Designing a minibinder for a glycosyl transferase family 28 C-terminal domain-containing protein

The target is a glycosyl transferase family 28 C-terminal domain-containing protein from Stenotrophomonas, and the sequence shown may be only one domain of it.

Target sequence: MIFMSCGSQLPFPRLVDMMQAWADQHPDTEVIVQAGEHDFISSTMKVHKSLDQQEFVKLIATCEVFISHAGMGNIITALELGTPLLIVPRRATLGEHRNDHQIDTAERFGKYPGVAVATDLPELMAQVDSLRHGSRSASAEASPEKEKLLNAVRSFVST

Starting binder, a minibinder of 75 residues: QLVASKFSKKQKKEIYKLMKKYAPMELEMFSHQAKNYREDNGDDSDDEEKAEVLTAELAIQKYPDEMAEILKEAQ

Here is the predicted structure of the unmutated complex.
Amino acid sequence: MIFMSCGSQLPFPRLVDMMQAWADQHPDTEVIVQAGEHDFISSTMKVHKSLDQQEFVKLIATCEVFISHAGMGNIITALELGTPLLIVPRRATLGEHRNDHQIDTAERFGKYPGVAVATDLPELMAQVDSLRHGSRSASAEASPEKEKLLNAVRSFVST
Amino acid sequence: QLVASKFSKKQKKEIYKLMKKYAPMELEMFSHQAKNYREDNGDDSDDEEKAEVLTAELAIQKYPDEMAEILKEAQ
């Protein structure tokens, strides 16, 4: 199963069109989409307008590949769970965002193990294939850091 | 109600120091998120303290149940 998130606030037609094309070529693979404010109908993808936080995190944790816009909340969650992540950054020049900070975010975090970046359909096809057949990245450094931080905060507040 | 609002500014500055010591990868992620947030809101100031406090706030808000439990245990 592949999970894709457009984010909750803006349509993302370019990402949806790429994922639709991928899904049409892979009929044996379930594709689940969190569409947010992007209204569309698909015969090959399971589309949700919104998901509660628990179901959203569960889909990220259990999918083969998580495909997402370059939102830091989604990136952090995928890295903490060790989920293979494909980032498709929004572009200001295409009217997809107010600025290009998603491009900078994709460049910065696309270098992490288990993370890839795609900007078009050929790149998406190649990177989904590579991420599906790779090992899950160990995000152990991020996950142990979370527990170390929480324990340190607990100790600090108790004093 | 936001869990981060239950921490004082002094506590948030200490949480930032704890991230530097124990969670440098978490610090990198939340520092980048703080940078993006400030840019999206037109804040281009060089206020290091404001950046550190915001970074701590974003980290607290990422783990709201855990942070709320920590505060409850400290009462």

Every structure and every binding outcome described here is computed; none has been measured in a laboratory.

F30 sits in the binder's second helix, where its aromatic ring packs against I76 in a helix of the target. After a substitution of F to I at position 30, does the binder bind the target more or less avidly? Less avidly, it seems from the prediction. I30 makes no lasting contact with the target, and the neighboring K62 of the binder loses both its packing on I76 and its hydrogen bond to T77. The likely reason is size: isoleucine is smaller than phenylalanine and leaves I76 poorly covered. The starting design remains the current lead.

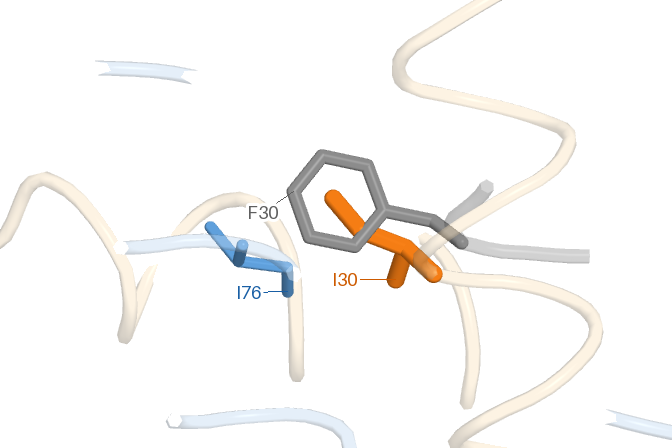
Close-up of F to I at position 30, with the old side chain in gray, the new one in orange and the target's I76 in blue. Throughout, dashed lines are the polar contacts of just the one model drawn; a bond that most other predictions lack is treated as absent in the text.

Y63 lies in a loop of the binder, just before its last helix. It hydrogen-bonds to the target's E80 and also packs on E80, K146 and L150. True or false: relative to the current lead, Y to T at position 63 would favor binding to the target? False; it is predicted to disfavor binding, and by a large margin. The model gives no dependable placement for this design, so the contacts of T63 cannot be read. A plausible reason is that threonine, small and without a ring, cannot replace the broad surface that tyrosine lays over these three target residues. The substitution is dropped.

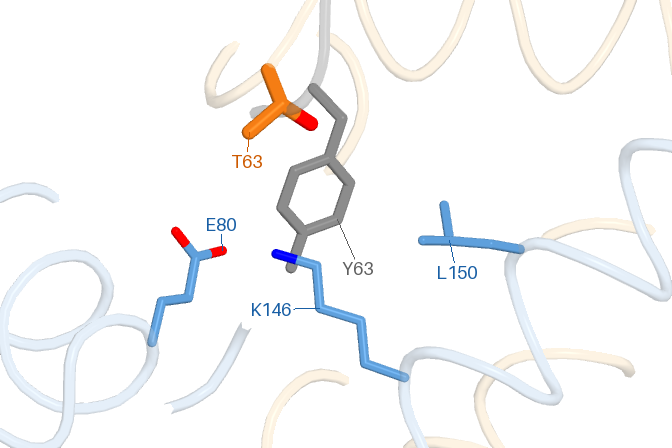
Close-up of Y to T at position 63, with the target's E80, K146 and L150.

Position 30 comes up again, still with F30 packed on the target's I76. How is the thermodynamic favorability of binding affected by F to V at position 30? It is predicted to go down. V30, like I30, has no steady contact with the target. Some binder residues do gain: H32 hydrogen-bonds to the backbone of T105, and D40 forms a salt bridge with R98. Others lose, among them K62, whose hydrogen bond to T77 disappears, and Y63, which no longer packs on E80. Valine is smaller still than isoleucine, so the same inference holds: too little side chain reaches I76. The current lead is unchanged.

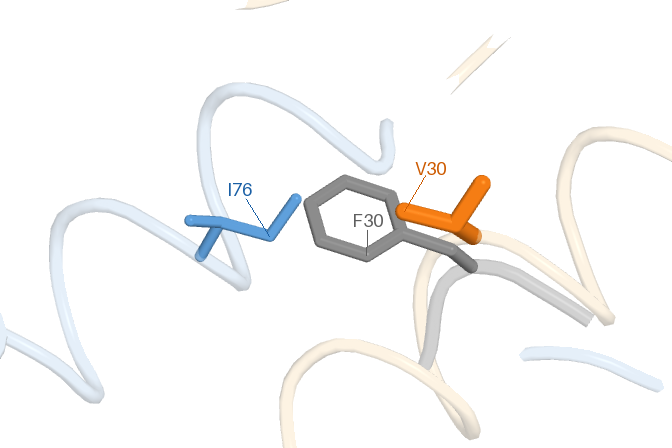
Close-up of F to V at position 30, with the target's I76.

K62 closes the binder's third helix. Its side chain packs on the target's I76 and hydrogen-bonds to T77, both in one target helix. Is the design with K to W at position 62 predicted to strengthen or weaken binding to the target? Predicted to strengthen it, and by a large margin. W62 packs on G73 as well as I76 and hydrogen-bonds to E80, while the bond to T77 is gone. Elsewhere, the binder's M25 now packs on L79. The gain probably comes from the large aromatic side chain, which covers more of the nonpolar surface around I76 than lysine does. This design becomes the current lead, and W62 is carried forward.

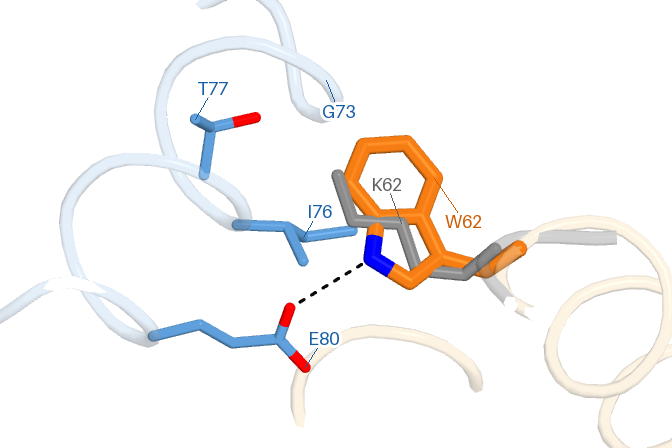
Close-up of K to W at position 62, with the target's G73, I76, T77 and E80.

E28, in the binder's second helix, now forms a salt bridge with the target's R108, packs on F109 and Y112, and hydrogen-bonds to Y112. After E to R at position 28, does the binder bind the target more or less avidly? Much less avidly, according to the prediction. The model does not settle on a reliable placement, so there are no new contacts to interpret. Charge offers a likely reason: the substitution removes the negative partner of R108 and puts a second positive group in its place. E28 stays.

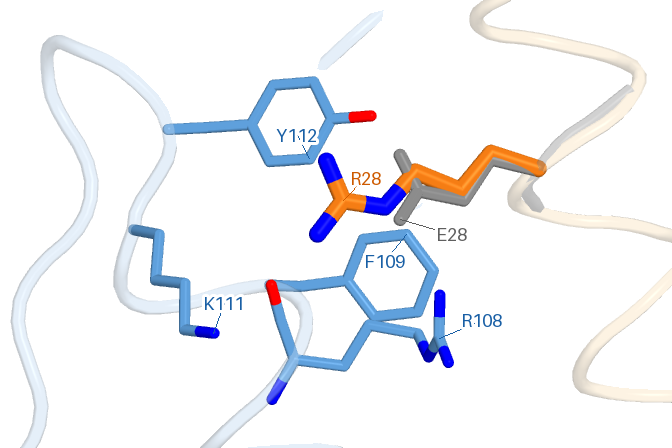
Close-up of E to R at position 28, the variant laid onto the earlier design's pose, with the target's R108, F109, K111 and Y112.

F7 belongs to the loop ahead of the binder's first helix and only grazes V157, near the end of the target's sequence. True or false: relative to the current lead, F to Y at position 7 would favor binding? False; predicted binding would be unaffected. Y7 still sits at the margin, lightly touching V153 and V157. Two small gains appear elsewhere, with the binder's M29 packing on M72 and H32 on D104. The added hydroxyl seems to matter little, probably because this side chain is hardly engaged with the target either way. The current lead keeps F7.

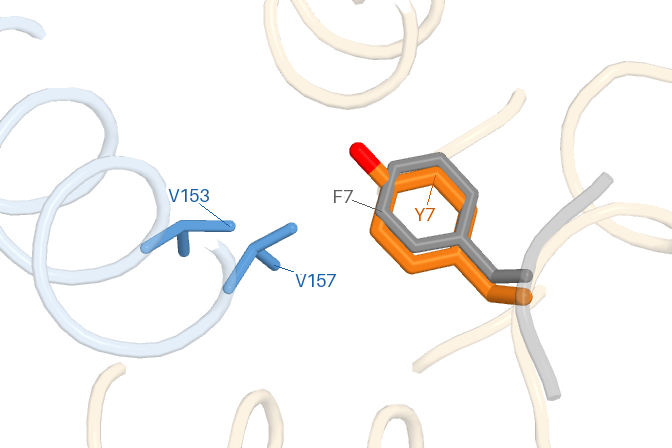
Close-up of F to Y at position 7, with the target's V153 and V157.

I15 sits in the binder's first helix and packs on V153, in the target's last helix. How is the favorability of binding affected by I to F at position 15? It is predicted to go down sharply. Yet F15 keeps V153 and adds L149, and nearby L18 and Y22 of the binder gain contacts with F156 and L149. The visible losses are at the binder's A23, which lets go of E145 and L149. The contacts do not explain so large a drop; perhaps the bulkier ring is hard to accommodate here. I15 is retained.

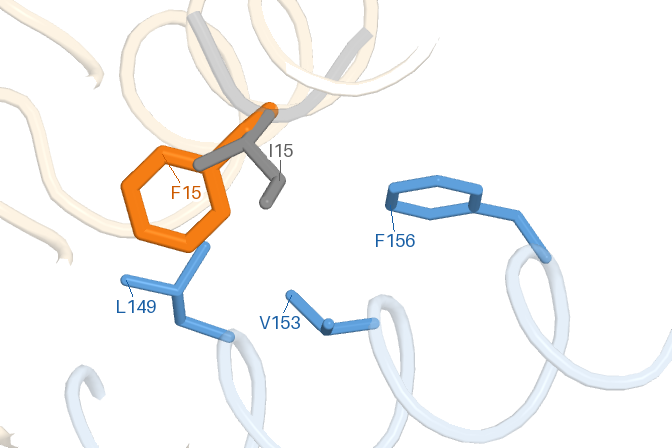
Close-up of I to F at position 15, with the target's L149, V153 and F156.

Q33, in the binder's second helix, packs on the target's M72. Is the design with Q to I at position 33 predicted to strengthen or weaken binding? Predicted to weaken it, and strongly. I33 itself touches more of the target, packing on M72, R108 and F109, but the whole binder shifts in the model. M25 loses its packing on L79 and Y112, and A23 leaves E145. One reading is that a nonpolar side chain here favors a different and poorer arrangement, so that what position 33 gains does not repay what is lost around it. The substitution goes no further.

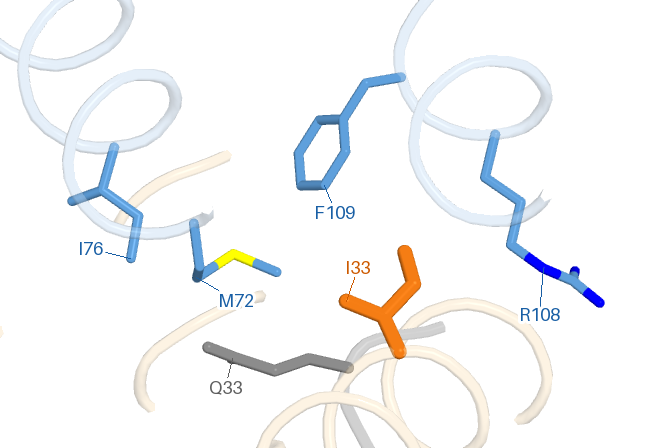
Close-up of Q to I at position 33, with the target's M72, I76, R108 and F109.

E73, in the binder's last helix, forms a salt bridge with the target's R154. After E to D at position 73, does the binder bind more or less avidly? Apparently neither; predicted binding looks unchanged. D73 makes no steady contact with the target, presumably because aspartate is shorter than glutamate and carries its charge less far. Losing the salt bridge at no predicted cost suggests that it adds little to binding in this model. The current lead stands, with E73 in place.

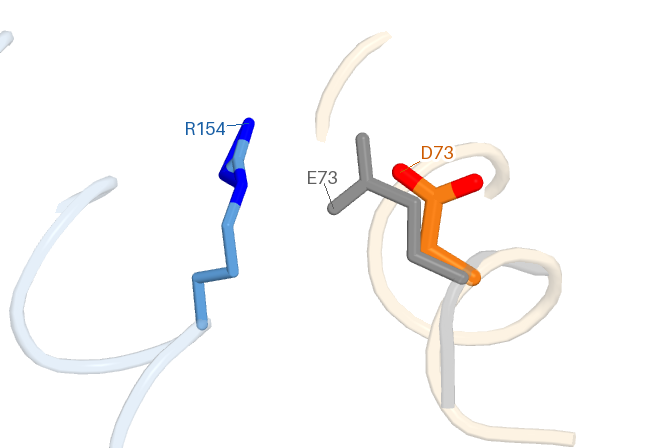
Close-up of E to D at position 73, with the target's R154.

Q33 still packs on the target's M72. True or false: relative to the current lead, Q to R at position 33 would favor binding to the target? False; it is predicted to disfavor binding by a wide margin. R33 leaves M72, packs on I76 and forms a salt bridge with E80. Around it, the binder's E28 loses its packing on F109, and M25 trades L79 for R108 and P144. A new salt bridge evidently does not make up for the rest. Since isoleucine fails here too, the prediction seems to prefer a side chain that is polar but uncharged. Q33 remains.

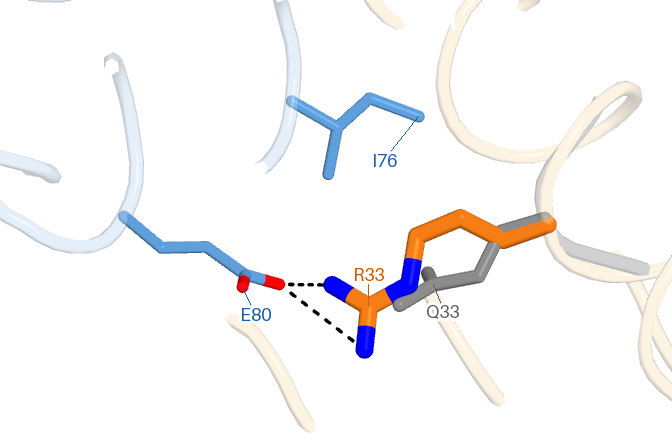
Close-up of Q to R at position 33, the old binder laid onto the new pose, with the target's I76 and E80.

I15 packs on the target's V153, as before. How is the favorability of binding affected by I to L at position 15? It is predicted to go down, again by a large amount. L15 packs on L149 in place of V153, and the binder's L18 gains F156. Leucine is as nonpolar as isoleucine and about the same size, so neither property accounts for the result. Nor can the loss of V153 be the whole story, since F15 kept that contact and also did badly. The side chain's shape may be what counts, but the contacts do not prove it. I15 is kept.

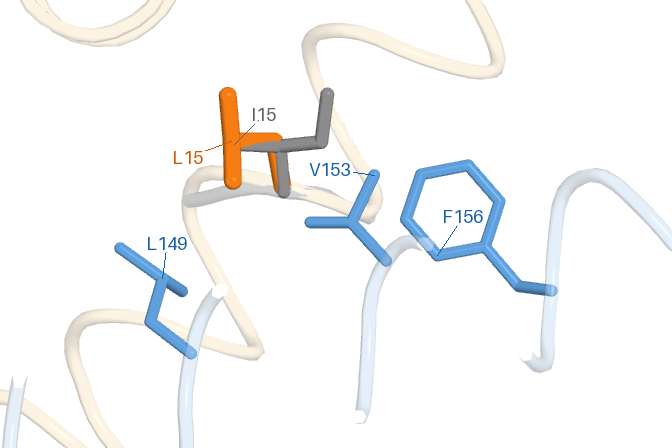
Close-up of I to L at position 15, with the target's L149, V153 and F156.

E28 still has its salt bridge with the target's R108, its packing on F109 and Y112, and its hydrogen bond to Y112. Is the design with E to L at position 28 predicted to strengthen or weaken binding? Predicted to weaken it, and greatly. L28 packs on F109 alone, and the binder's M29 loses its packing on L79 and F109. Leucine has neither the charge to pair with R108 nor a polar group for Y112. That fits the poor result for arginine, which also lacks the negative charge. The current lead keeps E28.

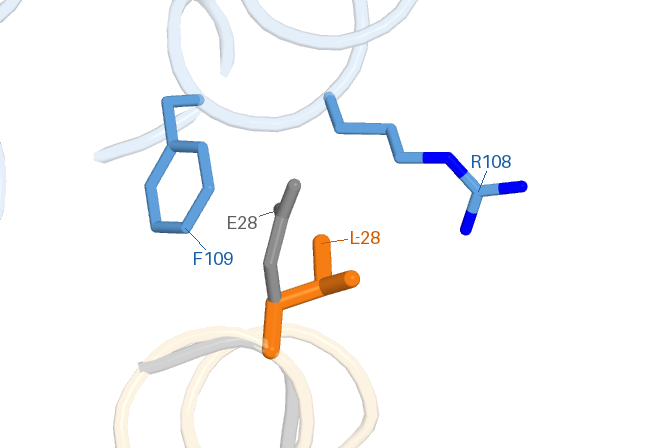
Close-up of E to L at position 28, the old binder laid onto the new pose, with the target's R108 and F109.

N36, further along the binder's second helix, packs on the target's H101. After N to L at position 36, does the binder bind the target more or less avidly? More avidly, the prediction suggests. L36 also packs on H101, and the backbone of the binder's E26 gains a hydrogen bond to E145. Against that, Y22, A23 and M25 each lose a contact, with K148, L149 and L79 respectively. Asparagine was only packing here, so a nonpolar side chain may simply suit the spot better, though the contacts show no clear cause. This design is the new current lead, carrying W62 and L36.

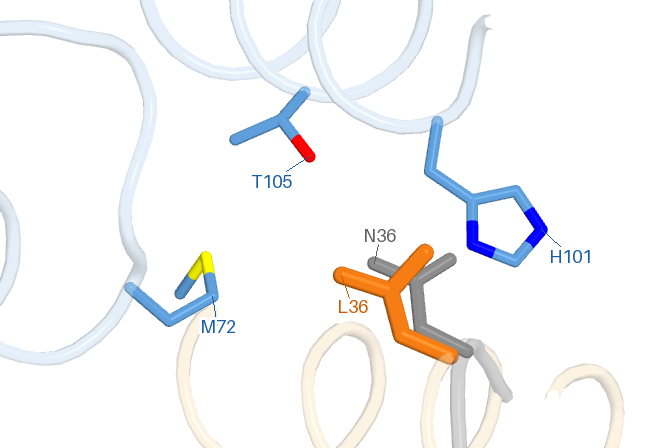
Close-up of N to L at position 36, with the target's M72, H101 and T105.

Y63 continues to hydrogen-bond to the target's E80 and to pack on E80, K146 and L150. True or false: relative to the current lead, Y to D at position 63 would favor binding? False; it is predicted to disfavor binding, heavily. As with threonine, the model offers no trustworthy placement. Both replacements lack the aromatic ring, which is the simplest shared explanation, and aspartate also brings a negative charge close to E80. Y63 is left as it is.

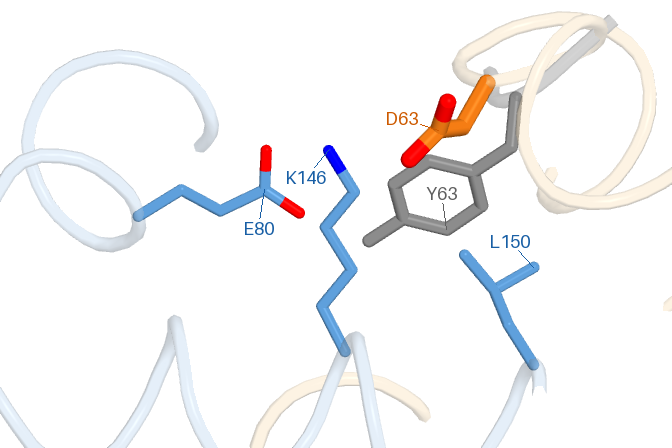
Close-up of Y to D at position 63, the variant laid onto the earlier design's pose, with the target's E80, K146 and L150.

E26, near the start of the binder's second helix, has its negative side chain close to two target residues of the same charge, E80 and E145. Its backbone hydrogen-bonds to E145. How is the favorability of binding affected by E to H at position 26? It is predicted to go up. H26 hydrogen-bonds to both E80 and E145 and packs on A142, E145 and K146, while the backbone bond to E145 is preserved. The likely reason is charge: histidine removes the repulsion and can hydrogen-bond to the acids instead. The current lead now carries W62, L36 and H26.

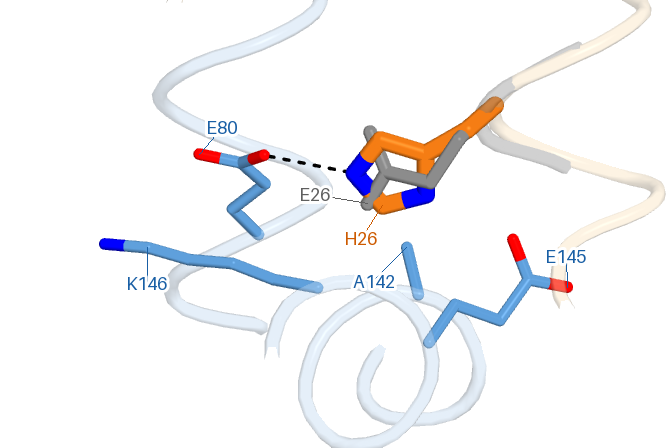
Close-up of E to H at position 26, with the target's E80, A142, E145 and K146.

F30 still packs on the target's I76, now in a binder that differs from the start at three positions. Is the design with F to I at position 30 predicted to strengthen or weaken binding in this new setting? Predicted to weaken it. I30 merely brushes I76. The binder's D40 gains a hydrogen bond to N99, but L18 loses F156, H26 loses its packing on E145, and E28 loses its packing on R108. The earlier inference about size carries over to the changed background: isoleucine gives I76 too little cover. F30 stays.

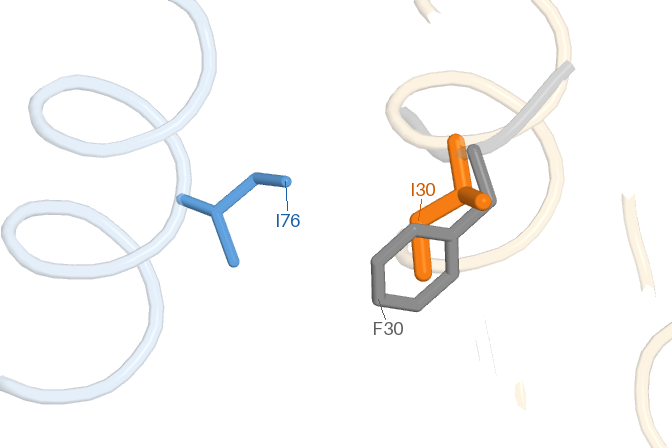
Close-up of F to I at position 30, made in the later lead, with the target's I76.

Y22, near the end of the binder's first helix, packs on the target's A152. After Y to R at position 22, does the binder bind more or less avidly? Less avidly, by prediction. R22 has only slight contact with E145, K148 and A152, although the binder's I15 gains F156 and M25 gains L79. Arginine gives up the aromatic ring that lay on A152 and brings a positive charge near K148, which probably outweighs any attraction to E145. The current lead keeps Y22.

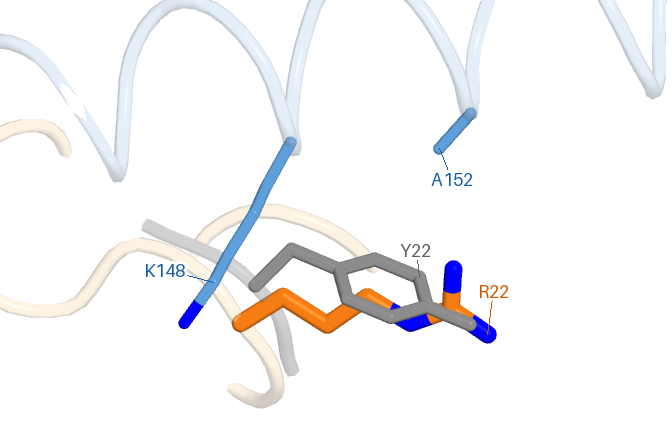
Close-up of Y to R at position 22, with the target's K148 and A152.

The best design overall is therefore the one with K to W at position 62, N to L at position 36 and E to H at position 26. It is predicted to bind far more strongly than the starting design.

Final binder: QLVASKFSKKQKKEIYKLMKKYAPMHLEMFSHQAKLYREDNGDDSDDEEKAEVLTAELAIQWYPDEMAEILKEAQ

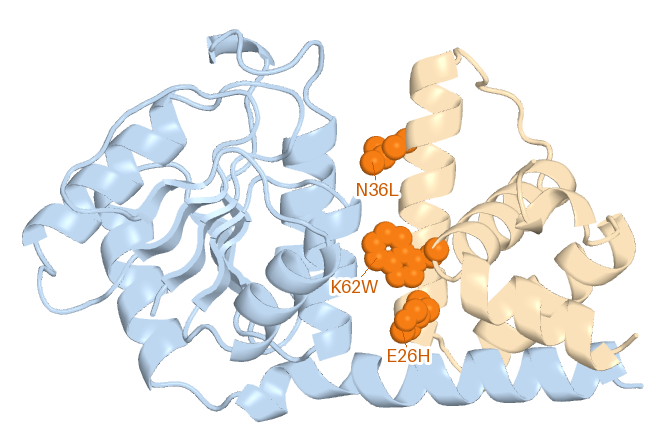
The whole final complex, with the target in pale blue, the binder in pale orange and the side chains that differ from the start shown as orange spheres.

What does this target want from a binder? Around I76, the predictions favor large aromatic side chains: F30 outdoes isoleucine and valine, and W62 outdoes lysine. W62's hydrogen bond to E80 is absent from the final model, so its packing on G73 and I76 is the safer lesson. Y63, over E80, K146 and L150, also appears to need its ring; threonine and aspartate both fare very badly.

Charge should answer charge. Beside R108 and Y112, the predictions favor a glutamate at position 28 over arginine or leucine. Next to E80 and E145, they favor a histidine at position 26 over another acid. A salt bridge is no guarantee, however: the one from E73 to R154 can go without predicted loss, and the one R33 makes with E80 comes with much weaker predicted binding.

Against the target's last helix, I15 is best left alone, since even leucine is costly for reasons the contacts do not settle, and Y22 is favored over arginine beside A152 and K148. Q33 is favored over both a nonpolar and a positively charged replacement, whereas L36 is modestly favored over asparagine next to H101. Position 7, at the edge, offers little to gain from the one change tried. Other binder residues, such as M25, M29, H32, M67 and I70, make many modelled contacts but were never varied, so their importance remains open.